The binding site on this elongation factor P C-terminal domain-containing protein, from the Patescibacteria group, posed a problem of mixed chemistry. Its strands and loops placed aromatic, aliphatic and proline side chains among charged ones, so a partner had to cover nonpolar surface while accommodating groups that prefer water. All structures and binding outcomes described here came from computation, and none was measured.

Target sequence: MLKYNDLRKGVIFLLEGEPYEVLEYSITAQGQHRRPVSKTKIRNLKTGAIISRNFKQSEEFDGAEIETKKIKFIFGHRGKYIFSEIDNPSKRFELTSGVLGEKTQYLRPAVELEAISFQEKIINIKLPIKMDFRVVECPPDFKGNTAQAGTKTATIETGAKIEVPMFIKRGNIIRVNTQENTYVERVKSDTLY

Starting minibinder, 82 residues: GRTYTGEPLVIVRFPSPDPDIHRFVVVYEDDDGDLLDVDVDLYDDGRVDAKTDDGDEVTITPAVLAVLERLAAEGEDSYVPR

Folding the sequences together gives this model.
């Protein structure tokens, strides 16, 4: 049983019989003697639909019974994304861009990730929380300026846009949090280029 | 068809429990724009076993075979043509 305040980012639970993933979570309570409400942004893992829901302290939920399996991403074509089981490459499946949503921005061929199965059917994927990408485009950095407080937009090898510190250069490898869509750190770049 | 003369869209290498076999998925685009997935086993003795999901045998061109051999030798997990 999950309580209203257990629906933290990344938790998968049942809502009206459907498996949902929590994308955003906060608790709102102001003033004395106010009853807290959890405010969430959640994704239906079967459909990709994103909704906002508030939950009262009295509400309880079942965790979704999911199974995960190691997979590789093969290729995306015309809004369809093809994956294969790592242990059985001939067992392939596809998911649509509608189901995957923004997860597609991090898919490069051969990346290892997990399939999410619900009721013996693969319905979605789970990206590694942190992934490393090469920067293929970004503005030049400038030294001797207060620009260290600002950010710039880098394009990573998959085409996704990530806000990065000004010291990041084209060719650097950066670590990205795929749930927050944020820059985490520069990975040691001289070992690859 | 049994022989695909076009360049593949992608090649992905998979781990194999048998160290003498290197496993790949090779994806082609057919004339209709649909994807065709080919499962390939490359043996250390030089044999190649390539087939579609339906089990139809496929002939791998020498150019594609050279890429498979390079991926296996260098331990690279994918190839995307330029």
């Amino acid at each position: 049983m999950l309580k209203y305040n257990d629906l933290r980012k990344g938790v998968i639970f049942l809502l009206e019989g459907e498996p949902y993933e929590v994308l955003e979570y906060s608790i709102t309570a102001q003033g004395q003697h106010r009853r807290p409400v959890s405010k969430t942004k959640i994704r239906n893992l079967k459909t990709g639909a994103i909704i906002s829901r508030n939950f009262k302290q009295s509400e309880e939920f079942d965790g979704a019974e999911i199974e995960t399996k190691k997979i590789k991403f093969i290729f995306g074509h015309r809004g369809k994304y093809i994956f294969s089981e790592i242990d059985n490459p001939s067992k392939r499946f596809e998911l649509t861009s509608g189901v995957l949503g923004e997860k597609t921005q991090y898919l490069r061929p051969a990346v290892e990730l997990e399939a999410i199965s619900f009721q013996e059917k693969i319905i979605n994927i789970k990206l590694p929380i942190k992934m490393d990408f090469r920067v293929v485009e970004c503005p030049p950095d400038f030294k001797g300026n207060t620009a260290q407080a600002g950010t710039k937009t880098a394009t990573i090898e998959t085409g996704a846009k990530i806000e990065v510190p000004m010291f990041i250069k084209r060719g650097n490898i950066i670590r990205v949090n795929t749930q927050e869509n944020t820059y985490v750190e520069r990975v040691k770049s001289d070992t690859l280029y | 068809g049994r022989t695909y003369t076009g360049e593949p869209l992608v090649i992905v290498r998979f781990p194999s429990p048998d160290p003498d076999i290197h496993r790949f998925v090779v994806v082609y685009e057919d004339d209709d724009g649909d994807l065709l997935d080919v499962d390939v086993d490359l043996y250390d003795d030089g044999r190649v076993d390539a087939k579609t999901d339906d089990g139809d045998e496929v002939t791998i061109t020498p150019a594609v075979l050279a890429v498979l051999e390079r991926l296996a030798a260098e331990g690279e997990d994918s190839y995307v043509p330029r």

The binder met the site with three strands and several loop residues. Each variant carried one change to the reference, meaning the best design up to that point.

With Gly33 to Glu applied in the binder's third strand, predicted binding was reduced. The glycine backbone had hydrogen-bonded to target His77 and Arg78, whereas glutamate made only a salt bridge to Arg78. Binder Phe14 also lost contact with target Ile86, and binder Asp77 its salt bridge to target Lys72. The new charge pair apparently could not replace the close backbone approach that glycine allowed.

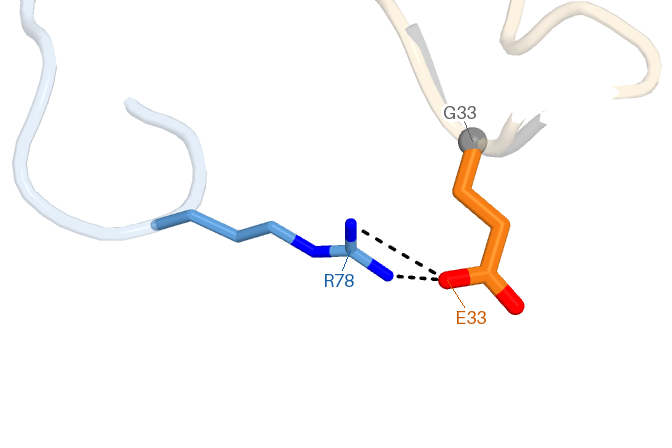
Gly33 to Glu, with the old residue in gray, the new side chain in orange and target Arg78 in blue. Dashes in these pictures mark polar contacts in a single prediction; only those that persist from model to model count as bonds in the text.

Carrying Leu35 to Glu, also in the third strand, the binder was predicted to be severely impaired relative to the reference. Leucine had rested against target His77 and Ile82. The variant could not be placed reliably on the target, so its contacts were unknown, but the cost of partly burying a carboxylate was a plausible cause.

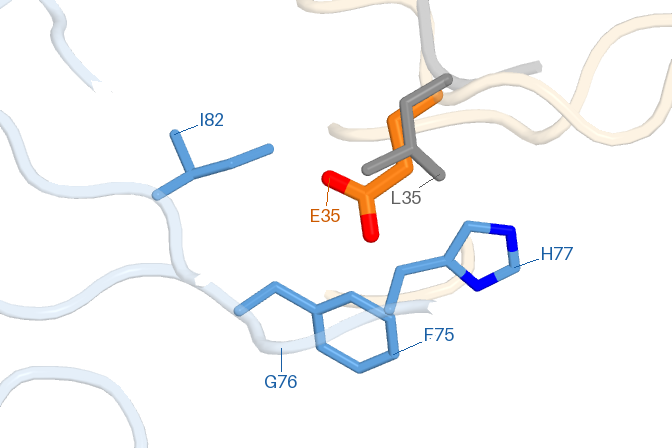
Leu35 to Glu, superimposed on the reference pose, with target Phe75, Gly76, His77 and Ile82.

Grafting Leu35 to Phe onto the reference loosened its modelled grip. The ring kept leucine's contacts with target His77 and Ile82 and also reached Phe75, while binder Asp39 lost contact with target Ser90. Touching more of this patch was therefore not enough, perhaps because a bulky, rigid ring disturbed the seating of the strand.

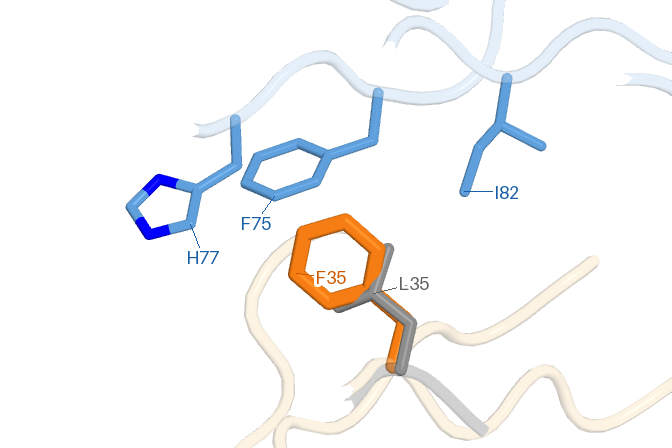
Leu35 to Phe beside target Phe75, His77 and Ile82.

With Ser78 to Ala applied in the binder's C-terminal loop, predicted binding was enhanced, and this variant became the reference. Both side chains lay against target Pro109, so the contacts alone did not explain the gain. A methyl group may have suited the nonpolar proline ring better than a hydroxyl, which gives up water on entering an interface.

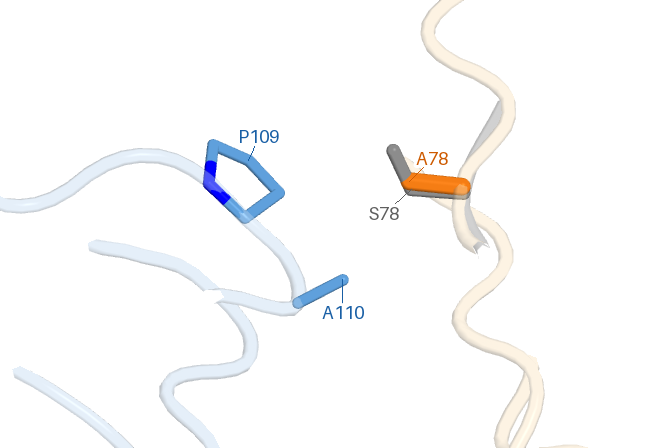
Ser78 to Ala beside target Pro109 and Ala110.

Carrying Leu35 to Pro, the binder was expected to bind less well than the reference. Proline only grazed target His77 and no longer reached Ile82. Binder Val12 gained contact with target Lys72, but binder Asp77 lost its salt bridge to that lysine. Proline is short and lacks the backbone NH used in strand pairing, and either feature could have contributed.

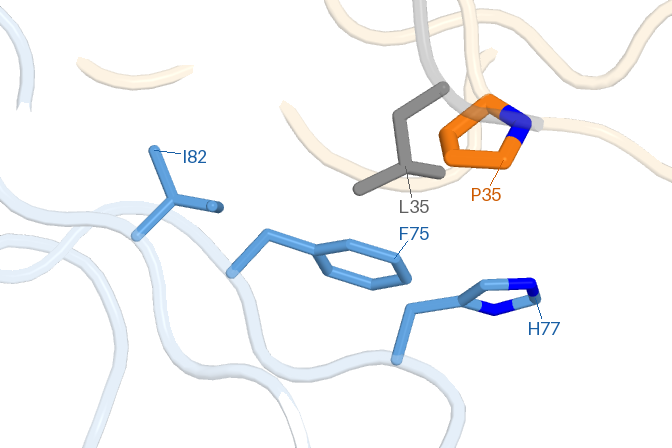
Leu35 to Pro with target Phe75, His77 and Ile82.

Introducing Ala78 to Tyr into the reference weakened its predicted hold. Where alanine had touched only target Pro109, tyrosine also met Arg108 and Ala110 and hydrogen-bonded to Glu157. Its binder neighbors, however, lost contacts: Asp77 with target Lys72, and Val80 with target Pro109. The large ring seemed to gain its own interactions at the expense of the surrounding loop.

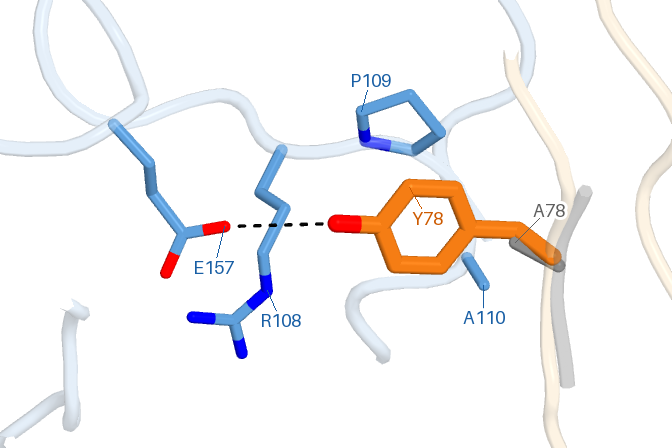
Ala78 to Tyr among target Arg108, Pro109, Ala110 and Glu157.

With Glu29 to Ile applied in the second strand, computed binding was roughly maintained, and the reference was kept. Glutamate had made only glancing contact with target His77 and Arg78, and isoleucine merely brushed His77. The position was probably too peripheral for the exchange of charge for hydrocarbon to matter.

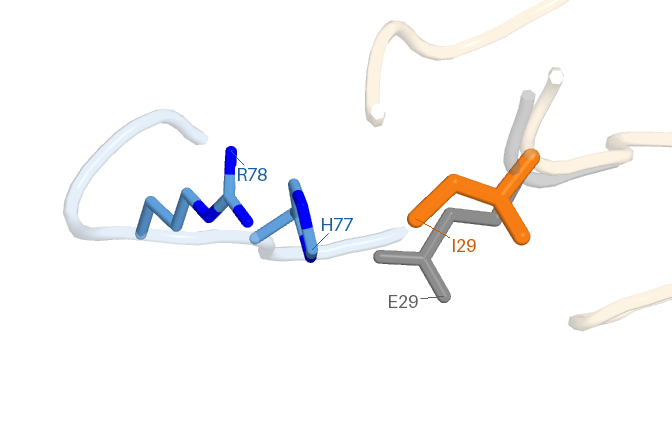
Glu29 to Ile near target His77 and Arg78.

Carrying Asp32 to Ser, the binder was essentially unchanged in predicted binding, and the change was not retained. In the loop before the third strand, both residues only skimmed target Arg78. The aspartate had formed no salt bridge with it, which may explain why the charge was dispensable.

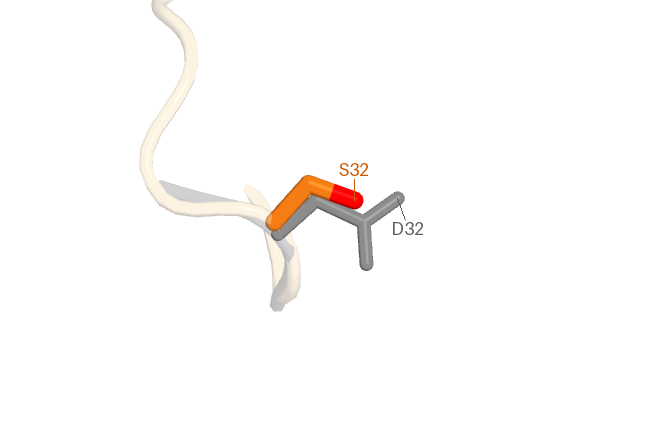
Asp32 to Ser, with no target residue near enough to be drawn.

Grafting Asp39 to Thr onto the reference loosened its computed grip. This third-strand aspartate had lain against target Ser90 and formed a salt bridge with Arg92, while threonine kept only a marginal contact with the arginine. Its branched side chain likely held the hydroxyl too close to the backbone to serve as a polar partner.

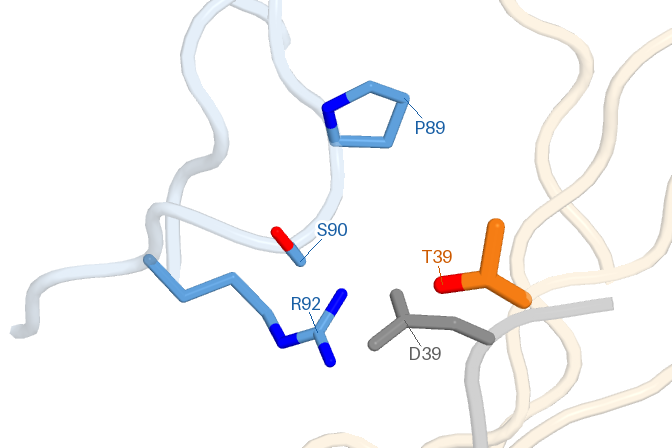
Asp39 to Thr with target Pro89, Ser90 and Arg92.

With Ala78 to Met applied, predicted binding was sharply reduced. Alanine had sat against target Pro109, but the methionine variant yielded no dependable bound arrangement. Together with the serine and tyrosine results, this suggested that the loop position needed to be small as well as nonpolar, although size alone did not explain why methionine fared worse than tyrosine.

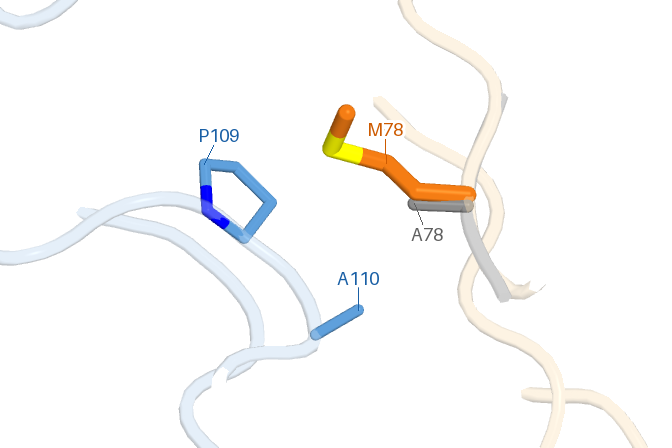
Ala78 to Met with target Pro109 and Ala110.

Carrying Asp41 to Thr in the third strand, the binder was improved in predicted binding and became the reference, with Ala78 retained. Neither residue touched the target consistently. Elsewhere, binder Val25 recovered a contact with target Ile74 seen in the starting design, and binder Asp77 came near the like charge of target Glu112. These mixed shifts gave no clear explanation. Threonine favors strand conformations and may have helped indirectly by steadying an aspartate-rich strand.

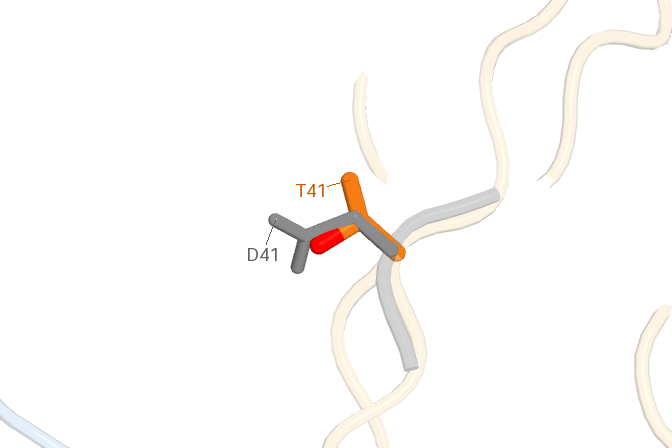
Asp41 to Thr, with no target residue within drawing distance.

Introducing Arg13 to Asp into the first strand weakened the modelled hold on the target. The backbone hydrogen bond to target Lys72 survived, but binder Pro15 lost contact with target Ile86. Binder Asp77 met target Ala110 and left Glu112, while giving up its salt bridge to Lys72. The penalty thus appeared indirect, possibly reflecting the charge reversal in an already acidic binder or aspartate's poor fit to strands.

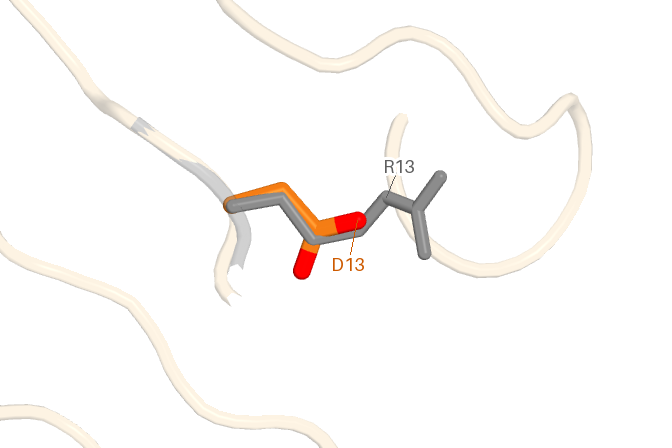
Arg13 to Asp, with no target residue close enough to appear.

With Leu9 to Tyr applied in the first strand, binding was predicted to fall steeply. Leucine had packed against target Phe75, and no trustworthy pose emerged for the variant. Aromatic rings often pair well, but the longer, hydroxyl-bearing tyrosine may not have fitted the space that leucine occupied.

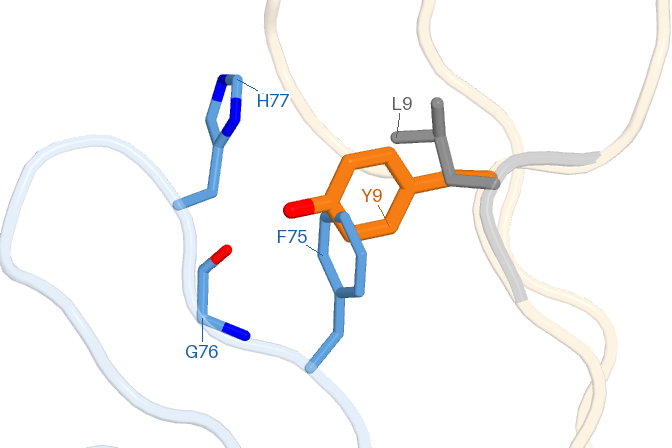
Leu9 to Tyr, superimposed on the reference pose, with target Phe75, Gly76 and His77.

Carrying Arg23 to Gly in the second strand, the binder was impaired in computed binding. Arginine had leaned on target Pro89, and glycine made no lasting contact. Binder Pro15, Val25 and Asp77 also lost their respective links to target Ile86, Ile74 and Lys72, although binder Val12 gained one to Lys72. Removing the side chain probably cost both direct packing and strand rigidity.

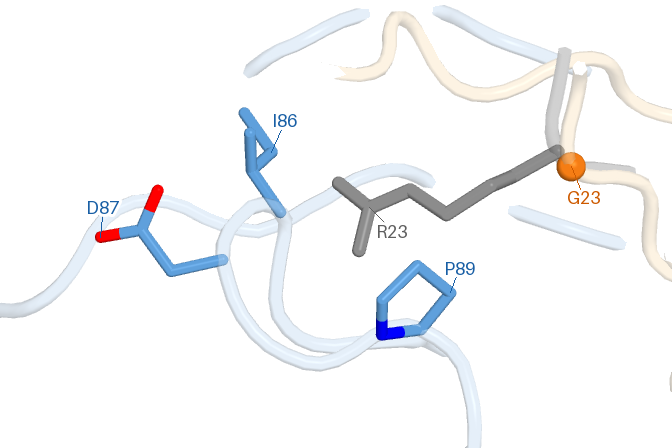
Arg23 to Gly near target Ile86, Asp87 and Pro89.

Grafting Leu35 to Arg onto the reference loosened its predicted grip. Leucine in this reference contacted target His77, whereas arginine lay against Ile82 and formed a salt bridge with Glu94. Binder Gly33 lost its backbone hydrogen bond to target His77, and binder Val25 its contact with target Ile74. Since acidic, aromatic, cyclic and basic replacements all fell short, leucine's moderate size and aliphatic character seemed to suit this position best.

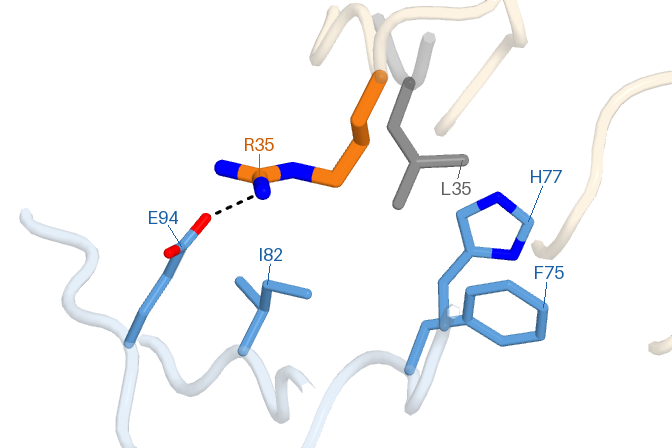
Leu35 to Arg among target Phe75, His77, Ile82 and Glu94.

With Asp39 to Asn applied, modelled binding was about the same, and the reference stood. Asparagine kept the contact with target Ser90 and replaced the salt bridge to Arg92 with a hydrogen bond, while binder Val25 gained contact with target Pro89. Set beside the threonine result, this implied that shape and a polar link to the arginine mattered more than formal charge.

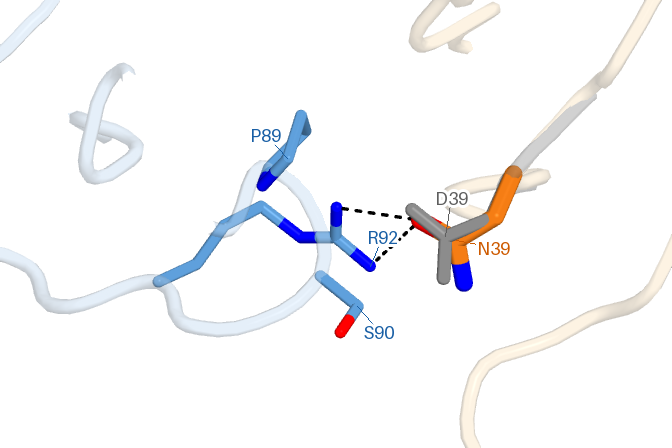
Asp39 to Asn with target Pro89, Ser90 and Arg92.

Carrying Asp37 to Leu in the third strand, the binder was greatly improved in predicted binding and became the reference. Aspartate had packed against target Arg92 and formed a salt bridge with it. Leucine gave up the bridge, kept the packing and added target Ile82, while binder Val25 lost contact with the arginine. The isoleucine and the hydrocarbon stem of the arginine plausibly formed a nonpolar patch better covered by leucine. Binder Asp39 and Asp53 still paired with the arginine's charge, which may have made the lost bridge inexpensive.

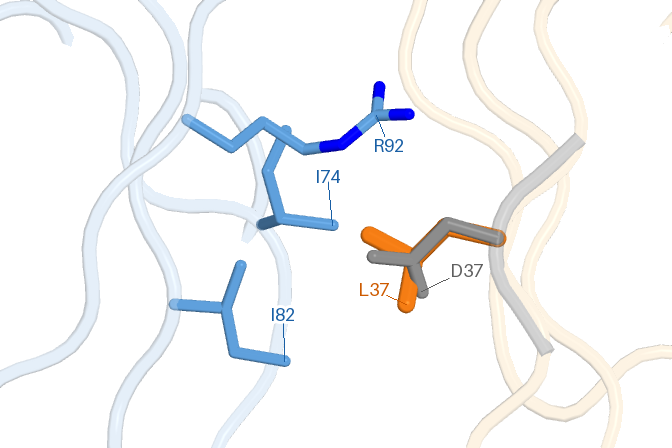
Asp37 to Leu beside target Ile74, Ile82 and Arg92.

Introducing Asp32 to Tyr into the reference left its expected grip about the same, and the change was not adopted. Like aspartate and serine, tyrosine scarcely reached target Arg78. The similar outcomes for such different side chains suggested that this loop position faced mostly solvent.

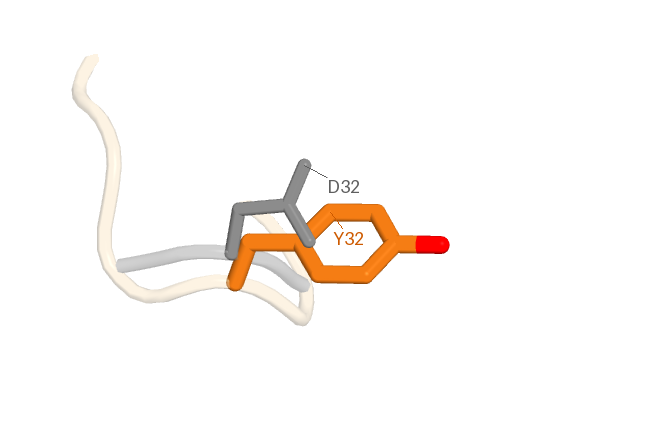
Asp32 to Tyr, with no target residue sufficiently close to be shown.

The best design combined Ser78 to Ala, Asp41 to Thr and Asp37 to Leu. It was predicted to bind far better than the starting design, and its interface was modelled with confidence.

Final sequence: GRTYTGEPLVIVRFPSPDPDIHRFVVVYEDDDGDLLLVDVTLYDDGRVDAKTDDGDEVTITPAVLAVLERLAAEGEDAYVPR

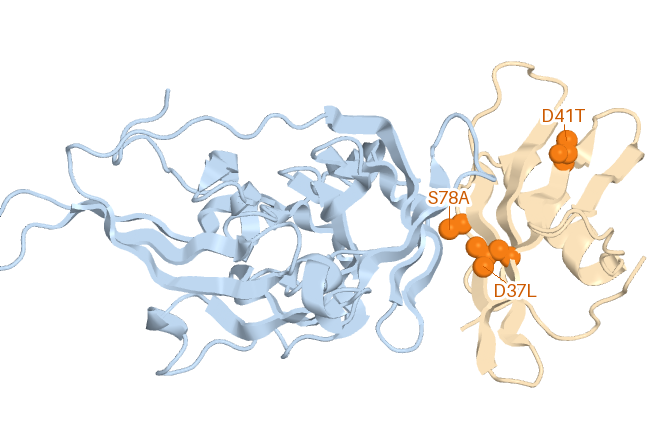
The final complex, with the target in pale blue, the binder in pale orange and the changed side chains of Leu37, Thr41 and Ala78 as orange spheres.

Overall, the predictions favored closely fitted nonpolar side chains across the site. Binder Leu9, Val10 and Leu35 covered target Phe75, and binder Val12, Phe14 and Val25 covered target Ile74. Binder Leu37 spanned target Ile82 and Arg92, while a small alanine at binder position 78 joined Val10 and Val80 against target Pro109. Of these positions, only 9, 35, 37 and 78 were varied. Around them, the predictions favored glycine at binder position 33 for backbone hydrogen bonds, aspartate or asparagine at 39 to engage target Arg92, the original arginines at 13 and 23, and threonine over aspartate at 41. Binder positions 29 and 32 tolerated the replacements tried.

The predictions disfavored large side chains at binder position 78, aromatic replacements at 9 and 35, charge or proline at 35, and threonine at 39. New salt bridges did not pay where existing backbone bonds or packing were lost. The preferred binder laid modestly sized hydrocarbon against the target's nonpolar surface and kept polar partners for its charged groups.